# Editing a minibinder against a Fibrobacter DUF386 protein

Target, a DUF386 domain-containing protein from Fibrobacter sp.: MILDSLDAMDRYTGIHPGFLAAFEYLRSIDADAFSSGKREIIGDRLFAIASITAGVGVSAVRLEAHRKYIDIQYAVSGIDNIGWRPLSRCMGRDGDYDAQRDVMFFTDVPETWFGLAPGSCAIFFPEDAHGPLGINGNLHKIVLKVSVKW

Starting minibinder, 65 residues: RKLTYDEQADKVTIFSQNDDIERNFHVIKKEYAGDEEKQIEKMIDYLEKSQAEEALEFLLKLIAQ

Backbone model:
Amino acid sequence: MILDSLDAMDRYTGIHPGFLAAFEYLRSIDADAFSSGKREIIGDRLFAIASITAGVGVSAVRLEAHRKYIDIQYAVSGIDNIGWRPLSRCMGRDGDYDAQRDVMFFTDVPETWFGLAPGSCAIFFPEDAHGPLGINGNLHKIVLKVSVKW
Amino acid sequence: RKLTYDEQADKVTIFSQNDDIERNFHVIKKEYAGDEEKQIEKMIDYLEKSQAEEALEFLLKLIAQ
């Protein structure tokens, strides 16, 4: 996984052909005005989801992983507390992979917790099991979904 | 025929493509286990408080069918 400021994200554009467009989108928008909903940027290959949502508390955080999309998570206001564990060290499945939702859950405990502050991005690849919303307050967050198959 | 909580939550999650909405629906399911009417009430309340207007409108149309 990658954790860095949005300003530094040009370091990572060589990793995936969709990343330049994703980072430019985040820099170009009025994020405060994108409070809810879905916006297609490049069809189903790159889209953005915004929400103002309640945290679930640390004890209720579930690790998840995706197969079809890379997550770029960006905090607009509030600080998210995100659990992380490499997928290769997840041993407890919590149900089956859901192809419609592109998600698999795990019962494993996060190995690492980190804060995602406003102006920072976290990038989660399919190899990154992650659990956001380990907070008790509200969070305004934008998530970009970048198709693994470009 | 009346949709269950799980069916409503699944449809809203797929519509929104929002993993954070899904996370909150999972917590609601466990917190109000055995009380499906309360689960649905809390799902609506969550979407309202989150200002998830499109997801809420979609859900209210599902319920009205």

The site combined a stretch of target strands with the loops around them, and it was rich in charged side chains. The binder's second helix supplied much of the interface: D19 and D20 formed salt bridges with target K145 and K141, E22 paired with target R101, and R23 with target E64. The first helix lay against target Q100 and R101, and the loop between these helices reached target K38, F47, I49 and S51.

Nothing was measured in a laboratory; all structures and effects on binding were computed predictions. Each mutant was built from the best design so far, called the incumbent, and compared with it.

1. N18L/H26A/V27L changed a loop residue and two positions in the second helix. N18 had rested on target I49 and hydrogen-bonded to S51, H26 had bonded to and lain against target R62, and V27 had touched target V56. The combination was expected to hurt greatly. The mutant could not be placed reliably on the target. Removing polar partners for target S51 and R62 may have contributed, but the three edits could not be judged separately.

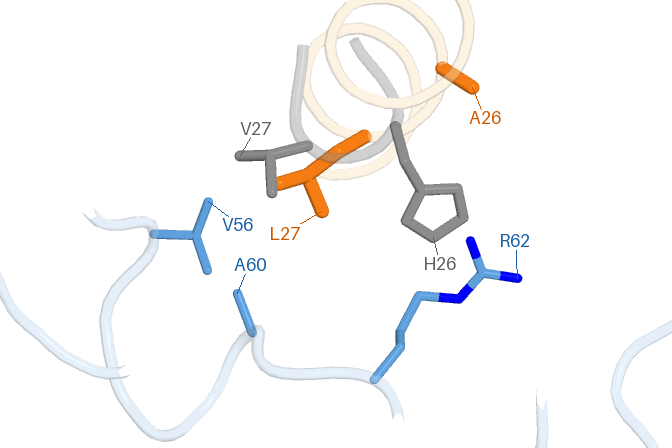
Binder edits V27L and H26A, overlaid on the earlier pose near target V56, A60 and R62, with old side chains in gray, new ones in orange and target residues in blue. The close-ups each come from a single predicted structure, whose polar contacts are dashed; the text counts only contacts that most of the models share.

2. T13H replaced a first-helix threonine that leaned on target R101. This edit was expected to help a great deal, and the mutant became the incumbent. H13 kept that contact, while binder I14 also reached R101 and binder R23 reached target V56; binder D20 and E22 lost some packing. A flat imidazole ring plausibly offered the arginine a broader surface than threonine had.

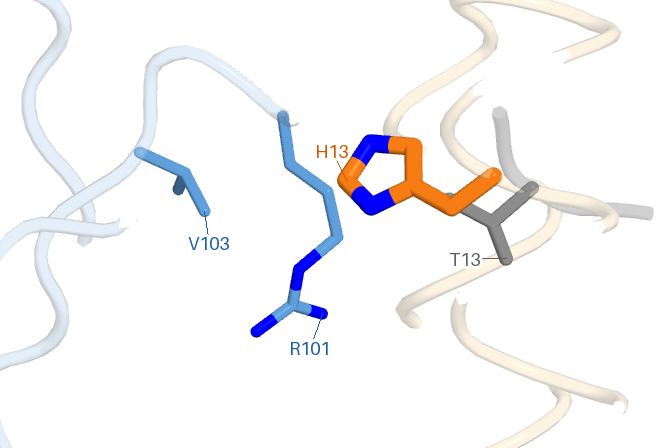
Binder edit T13H beside target R101 and V103.

3. E22D shortened the second-helix acid that formed a salt bridge with target R101. The prediction was that it would hurt badly. D22 retained the bridge and binder N18 gained a hydrogen bond to target S51, but I14 slipped off target R101, and R23 off target V56 and G131. Holding the same bridge with a shorter side chain may have pulled the binder out of its fit elsewhere.

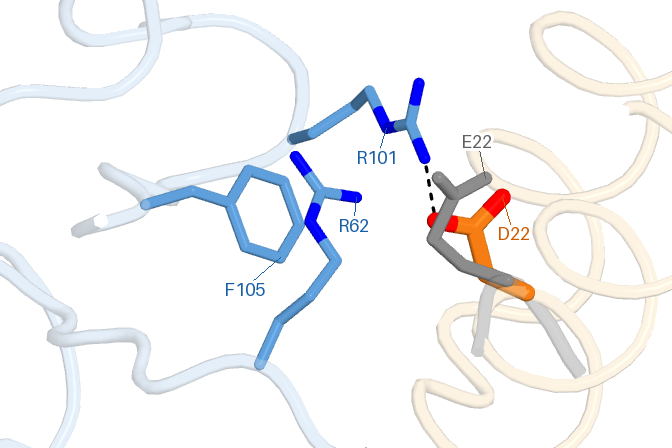
Binder edit E22D with target R62, R101 and F105.

4. N24H put a ring in place of a second-helix asparagine that hydrogen-bonded to target T53 and the backbone of A54. It was expected to hurt severely. No dependable bound arrangement emerged, so there were no new contacts to inspect. The larger side chain may have been hard to accommodate among the neighbors it had in this incumbent.

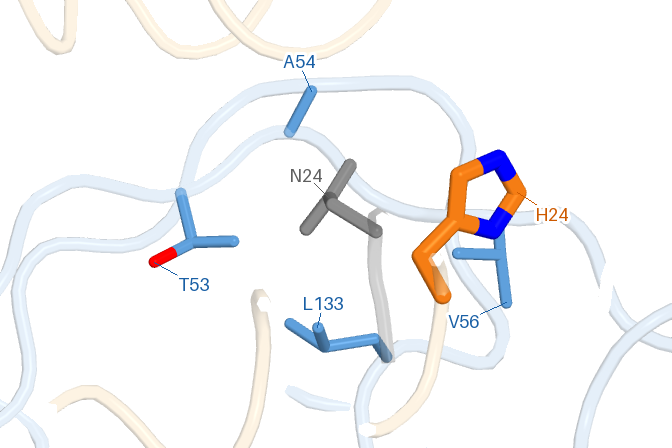
Binder edit N24H near target T53, A54, V56 and L133.

5. E53L exchanged an acid for a hydrophobic residue in the fourth helix, where E53 only grazed target S36. This was expected to hurt by a wide margin, and the binder's position became uncertain. So faint an original contact did not explain the result.

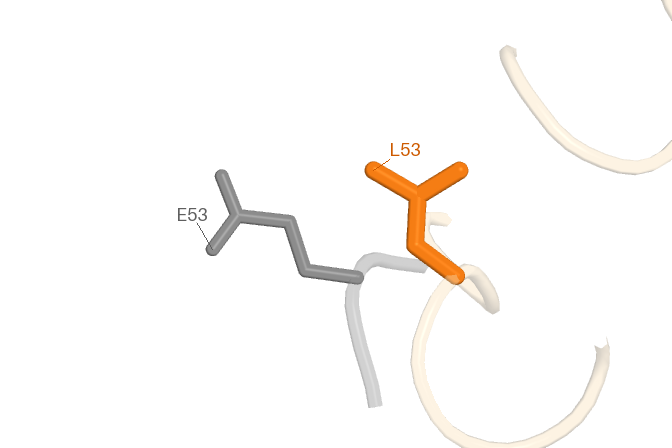
Binder edit E53L, superimposed on the earlier pose, with no target residue near enough to draw.

6. D20Q lengthened and neutralized a second-helix residue that sat against target L133 and formed a salt bridge with K141. Predicted binding was hurt heavily, and no trustworthy complex was obtained. Glutamine can make hydrogen bonds but cannot balance a lysine's charge, so the loss of the ion pair was a likely cause.

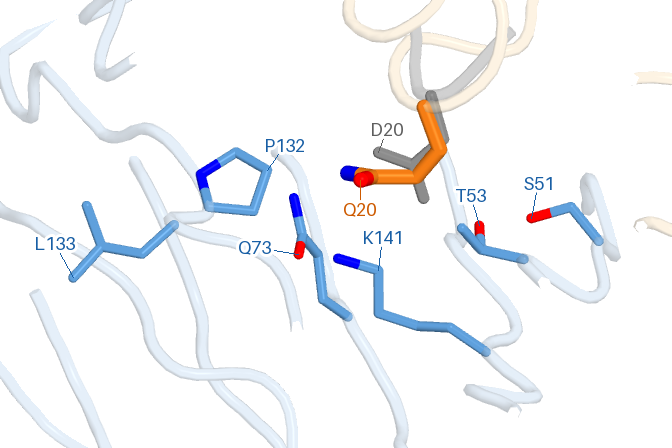
Binder edit D20Q among target S51, T53, L133 and K141.

7. A52V enlarged a residue in the loop before the fourth helix, where the alanine brushed target S36. The change was expected to hurt greatly, and it left the binding geometry unresolved. A branched side chain might have strained the binder's own turn, though the contacts offered no evidence on that point.

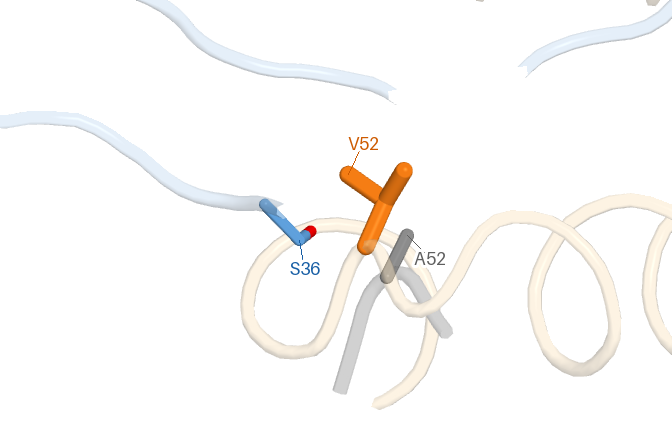
Binder edit A52V, laid over the earlier pose beside target S36.

8. E53N placed a small neutral amide at the fourth-helix position that skimmed target S36. It too was expected to hurt substantially. N53 made no lasting contact with the target. Binder Q17 and D20 gained some packing, but R23 lost its hold on target V56, G131 and the backbone of R62. Since both a hydrophobic and a polar replacement fared poorly, the glutamate's charge may have mattered indirectly, perhaps by steadying the binder's fold.

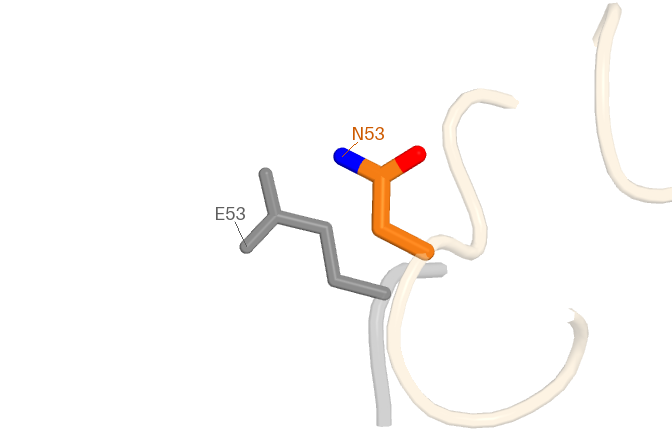
Binder edit E53N, with no target residue within drawing distance.

9. S16W/Q17N/D20N spanned the junction of the first two helices. S16 had lightly touched target K38 and I49, Q17 had bonded to target K38 and rested on F47, and D20 had engaged target K141 and L133. Together the edits were expected to hurt severely. The mutant had no convincing placement on the target. Tryptophan's bulk, a shorter reach at position 17 and the missing charge at position 20 were all possible causes.

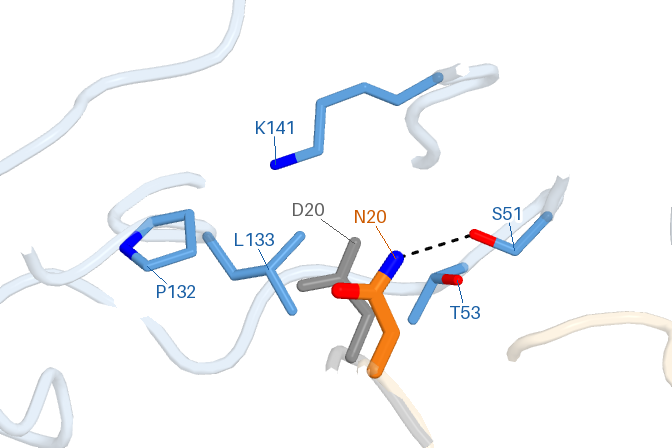
Binder edit D20N with target S51, T53, L133 and K141.

10. R23Q altered a well-connected residue of the second helix. The arginine had formed a salt bridge with target E64, bonded to the backbone of target R62 and P132, and lain across target V56, G131, P132 and L133. The edit was expected to help, and it joined T13H in the incumbent. Q23 hydrogen-bonded to target E64 and to both the backbone and side chain of R62. Binder N18 gained a bond to target S51, D19 settled against target E64, and E22 against target F105. A smaller, neutral amide probably suited a spot flanked by both an acid and an arginine, since it can donate and accept hydrogen bonds.

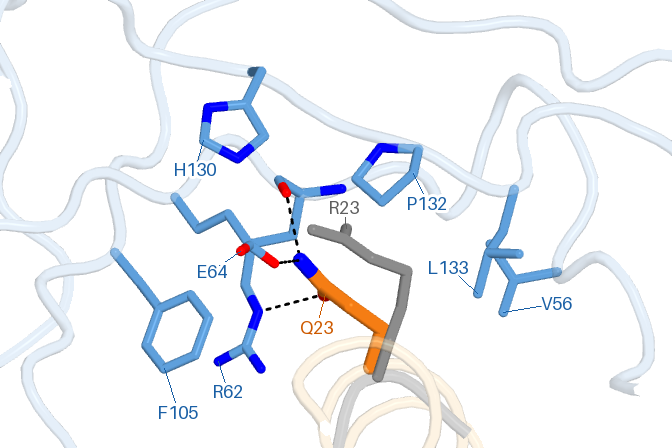
Binder edit R23Q surrounded by target V56, R62, E64, P132 and L133.

11. D10E/D20N/H26Y edited the first two helices. D10 had paired with target R101 while sitting near the like charge of target D98, D20 had paired with target K141 and touched T53 and L133, and H26 had bonded to target R62. This mutant was expected to hurt binding greatly. E10 still touched R101 and N20 bonded to target S51, but neither formed a salt bridge. Y26 lay against target R62 and F105 and bonded to D94. The new hydrogen bonds apparently could not replace the lost ion pairs, although no single edit could be blamed.

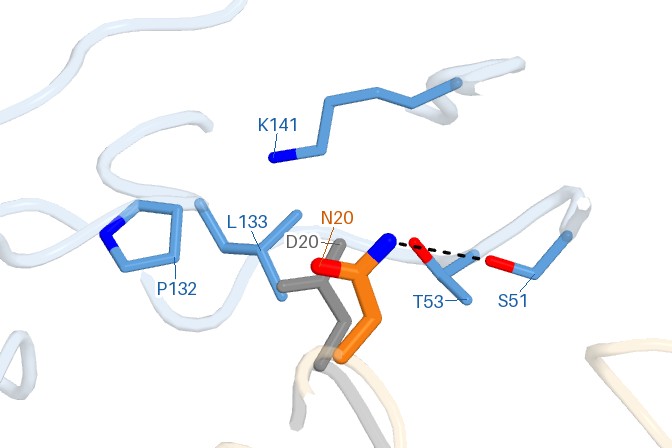
Binder edit D20N next to target S51, T53, P132, L133 and K141.

12. Q8L/N24H/K61E combined edits in the first and fourth helices, where Q8 and K61 had no persistent target contact, with a change to N24, the partner of target T53 and the A54 backbone. The set was expected to help, and all three edits were carried forward. H24 preserved the asparagine's hydrogen bonds and added packing against target A54 and V56, while L8 and E61 stayed out of the interface. N24H alone had fared very poorly in mutant 4, so context evidently mattered. The smaller Q23 next door may have made room for the ring, or the two accompanying edits may have acted through the binder's fold.

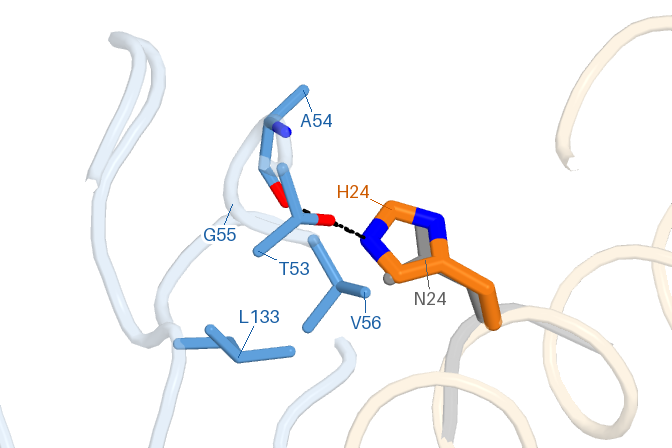
Binder edit N24H alongside target T53, A54, G55 and V56.

13. D10E/S16A/H24F changed the aspartate paired with target R101, the serine skirting target K38 and I49, and the histidine that engaged target T53, A54 and V56. The expectation was that it would hurt badly. E10 again touched R101 without a salt bridge, and A16 only grazed I49. F24 kept contact with V56 but made no hydrogen bonds, as its ring has no polar atoms. The losses at position 10, position 24 or both probably accounted for the decline.

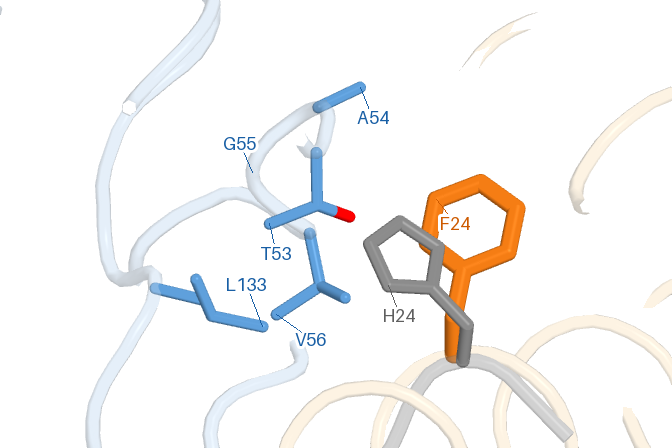
Binder edit H24F facing target T53, A54, G55 and V56.

14. H26Y, now on its own, replaced the second-helix histidine that bonded to and rested on target R62. It was expected to make little difference, and the incumbent stayed. Y26 kept the packing without the hydrogen bond, and binder N18 gained a bond to target S51. A ring against the arginine seemed sufficient here. That pointed toward D10E or D20N as the trouble in mutant 11, although the background had since changed.

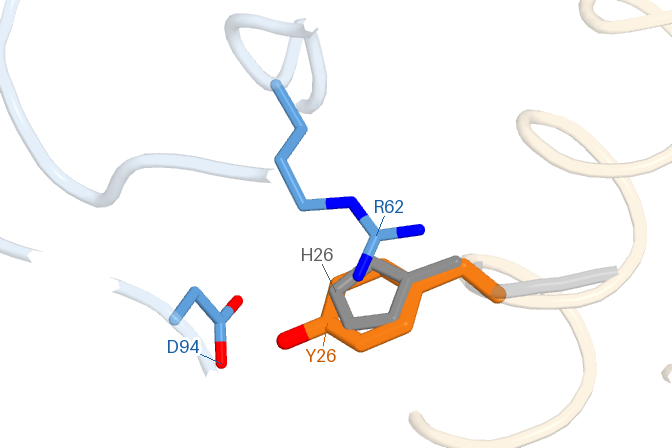
Binder edit H26Y with target R62 and D94.

15. H13L/I14E/Q17G reworked the first helix and the following loop. In this incumbent, H13 bonded to target R101 and lay against R101 and V103, I14 touched target Q100 and R101, and Q17 engaged target K38 and F47. These edits were expected to hurt heavily. L13 kept only its packing on R101, E14 bonded to Q100 but left R101, and G17 merely brushed target I49. Binder E22 and H26 also lost polar links to target R62. Thinner coverage of R101 and removal of the Q17 side chain could each have contributed.

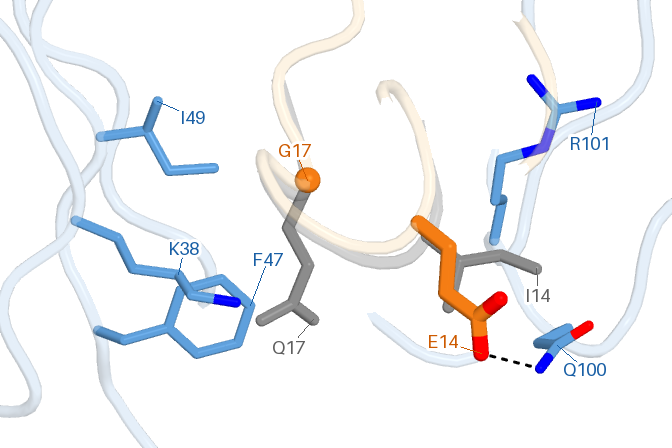
Binder edits I14E and Q17G near target K38, F47, I49, Q100 and R101.

16. Q17L swapped the loop glutamine, which hydrogen-bonded to target K38 and leaned on F47, for a nonpolar residue of similar size. This single edit was expected to hurt greatly. L17 still lay against F47, but the bond to K38 was gone and no other contacts changed. The amide's ability to accept a hydrogen bond from lysine therefore appeared to be the valuable feature.

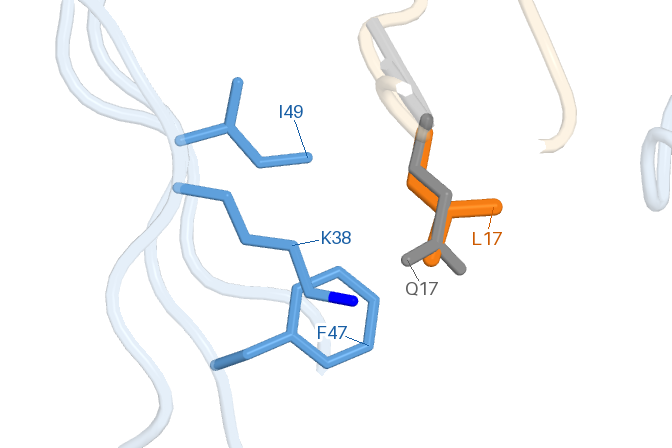
Binder edit Q17L beside target K38, F47 and I49.

17. E22S cut back the second-helix glutamate, which by now formed salt bridges with target R62 and R101 and touched F105. It was expected neither to help nor to hurt appreciably, and was not adopted. S22 scarcely reached those residues, and binder H13 lost its hydrogen bond to R101. The bridges may have returned little more than the cost of stripping water from their charges. Beside mutant 3, this suggested that a poorly positioned acid could be more disruptive than none.

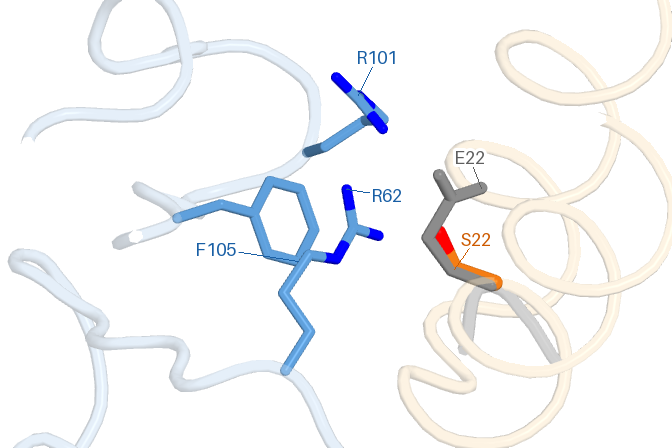
Binder edit E22S among target R62, R101 and F105.

18. D19G removed the side chain at the start of the second helix. D19 had formed a salt bridge with target K145 and a hydrogen bond with H66, while lying close to the target acids E64 and D71. The edit was expected to hurt, and the incumbent was retained. G19 made only glancing contact with E64. Binder Q23 traded its bond to E64 for packing on target V56, P132 and L133, and binder H13 and E22 lost polar contacts. The aspartate's favorable pairings seemingly outweighed any repulsion, and glycine may also have loosened the helix.

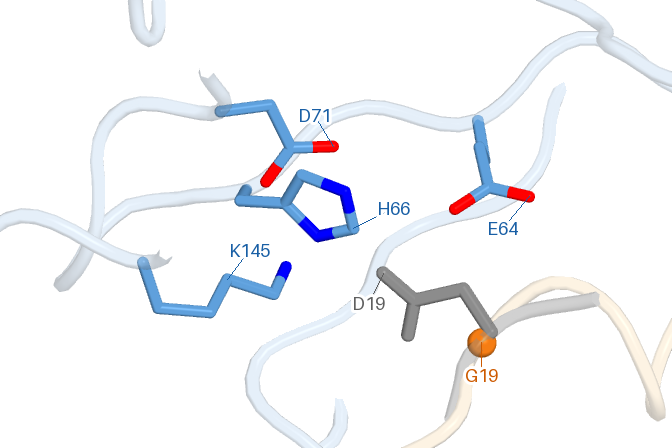
Binder edit D19G with target E64, H66, D71 and K145.

The best design overall was mutant 12, which carried Q8L/T13H/R23Q/N24H/K61E and was predicted to bind far better than the starting design.

Final sequence: RKLTYDELADKVHIFSQNDDIEQHFHVIKKEYAGDEEKQIEKMIDYLEKSQAEEALEFLLELIAQ

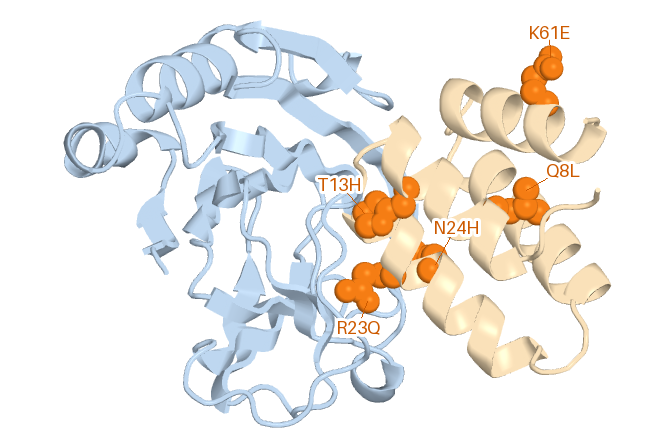
The whole final complex, with the target in pale blue, the binder in pale orange and the side chains that differ from the start as orange spheres.

The predictions favored a binder that met this charged site with well-placed polar groups. They preferred aspartate at binder position 19 for target H66 and K145, aspartate at 20 for target K141, glutamine at 17 for target K38, and glutamine over arginine at 23, between target R62 and E64. Histidine at 13 suited target R101. Aspartate at 10 and isoleucine at 14 also served that arginine, though they were changed only in combinations. Histidine at 24 offered both hydrogen bonds and packing along target T53 to V56, but was favored only in the company of binder L8, Q23 and E61.

Binder position 26 tolerated tyrosine, and position 22 tolerated serine but not aspartate. The predictions argued against removing the charge at 19 or 20 and against trading the amide at 17 for a hydrophobic side chain. They also favored leaving binder A52 and E53 alone, even though both lay at the very edge of the interface.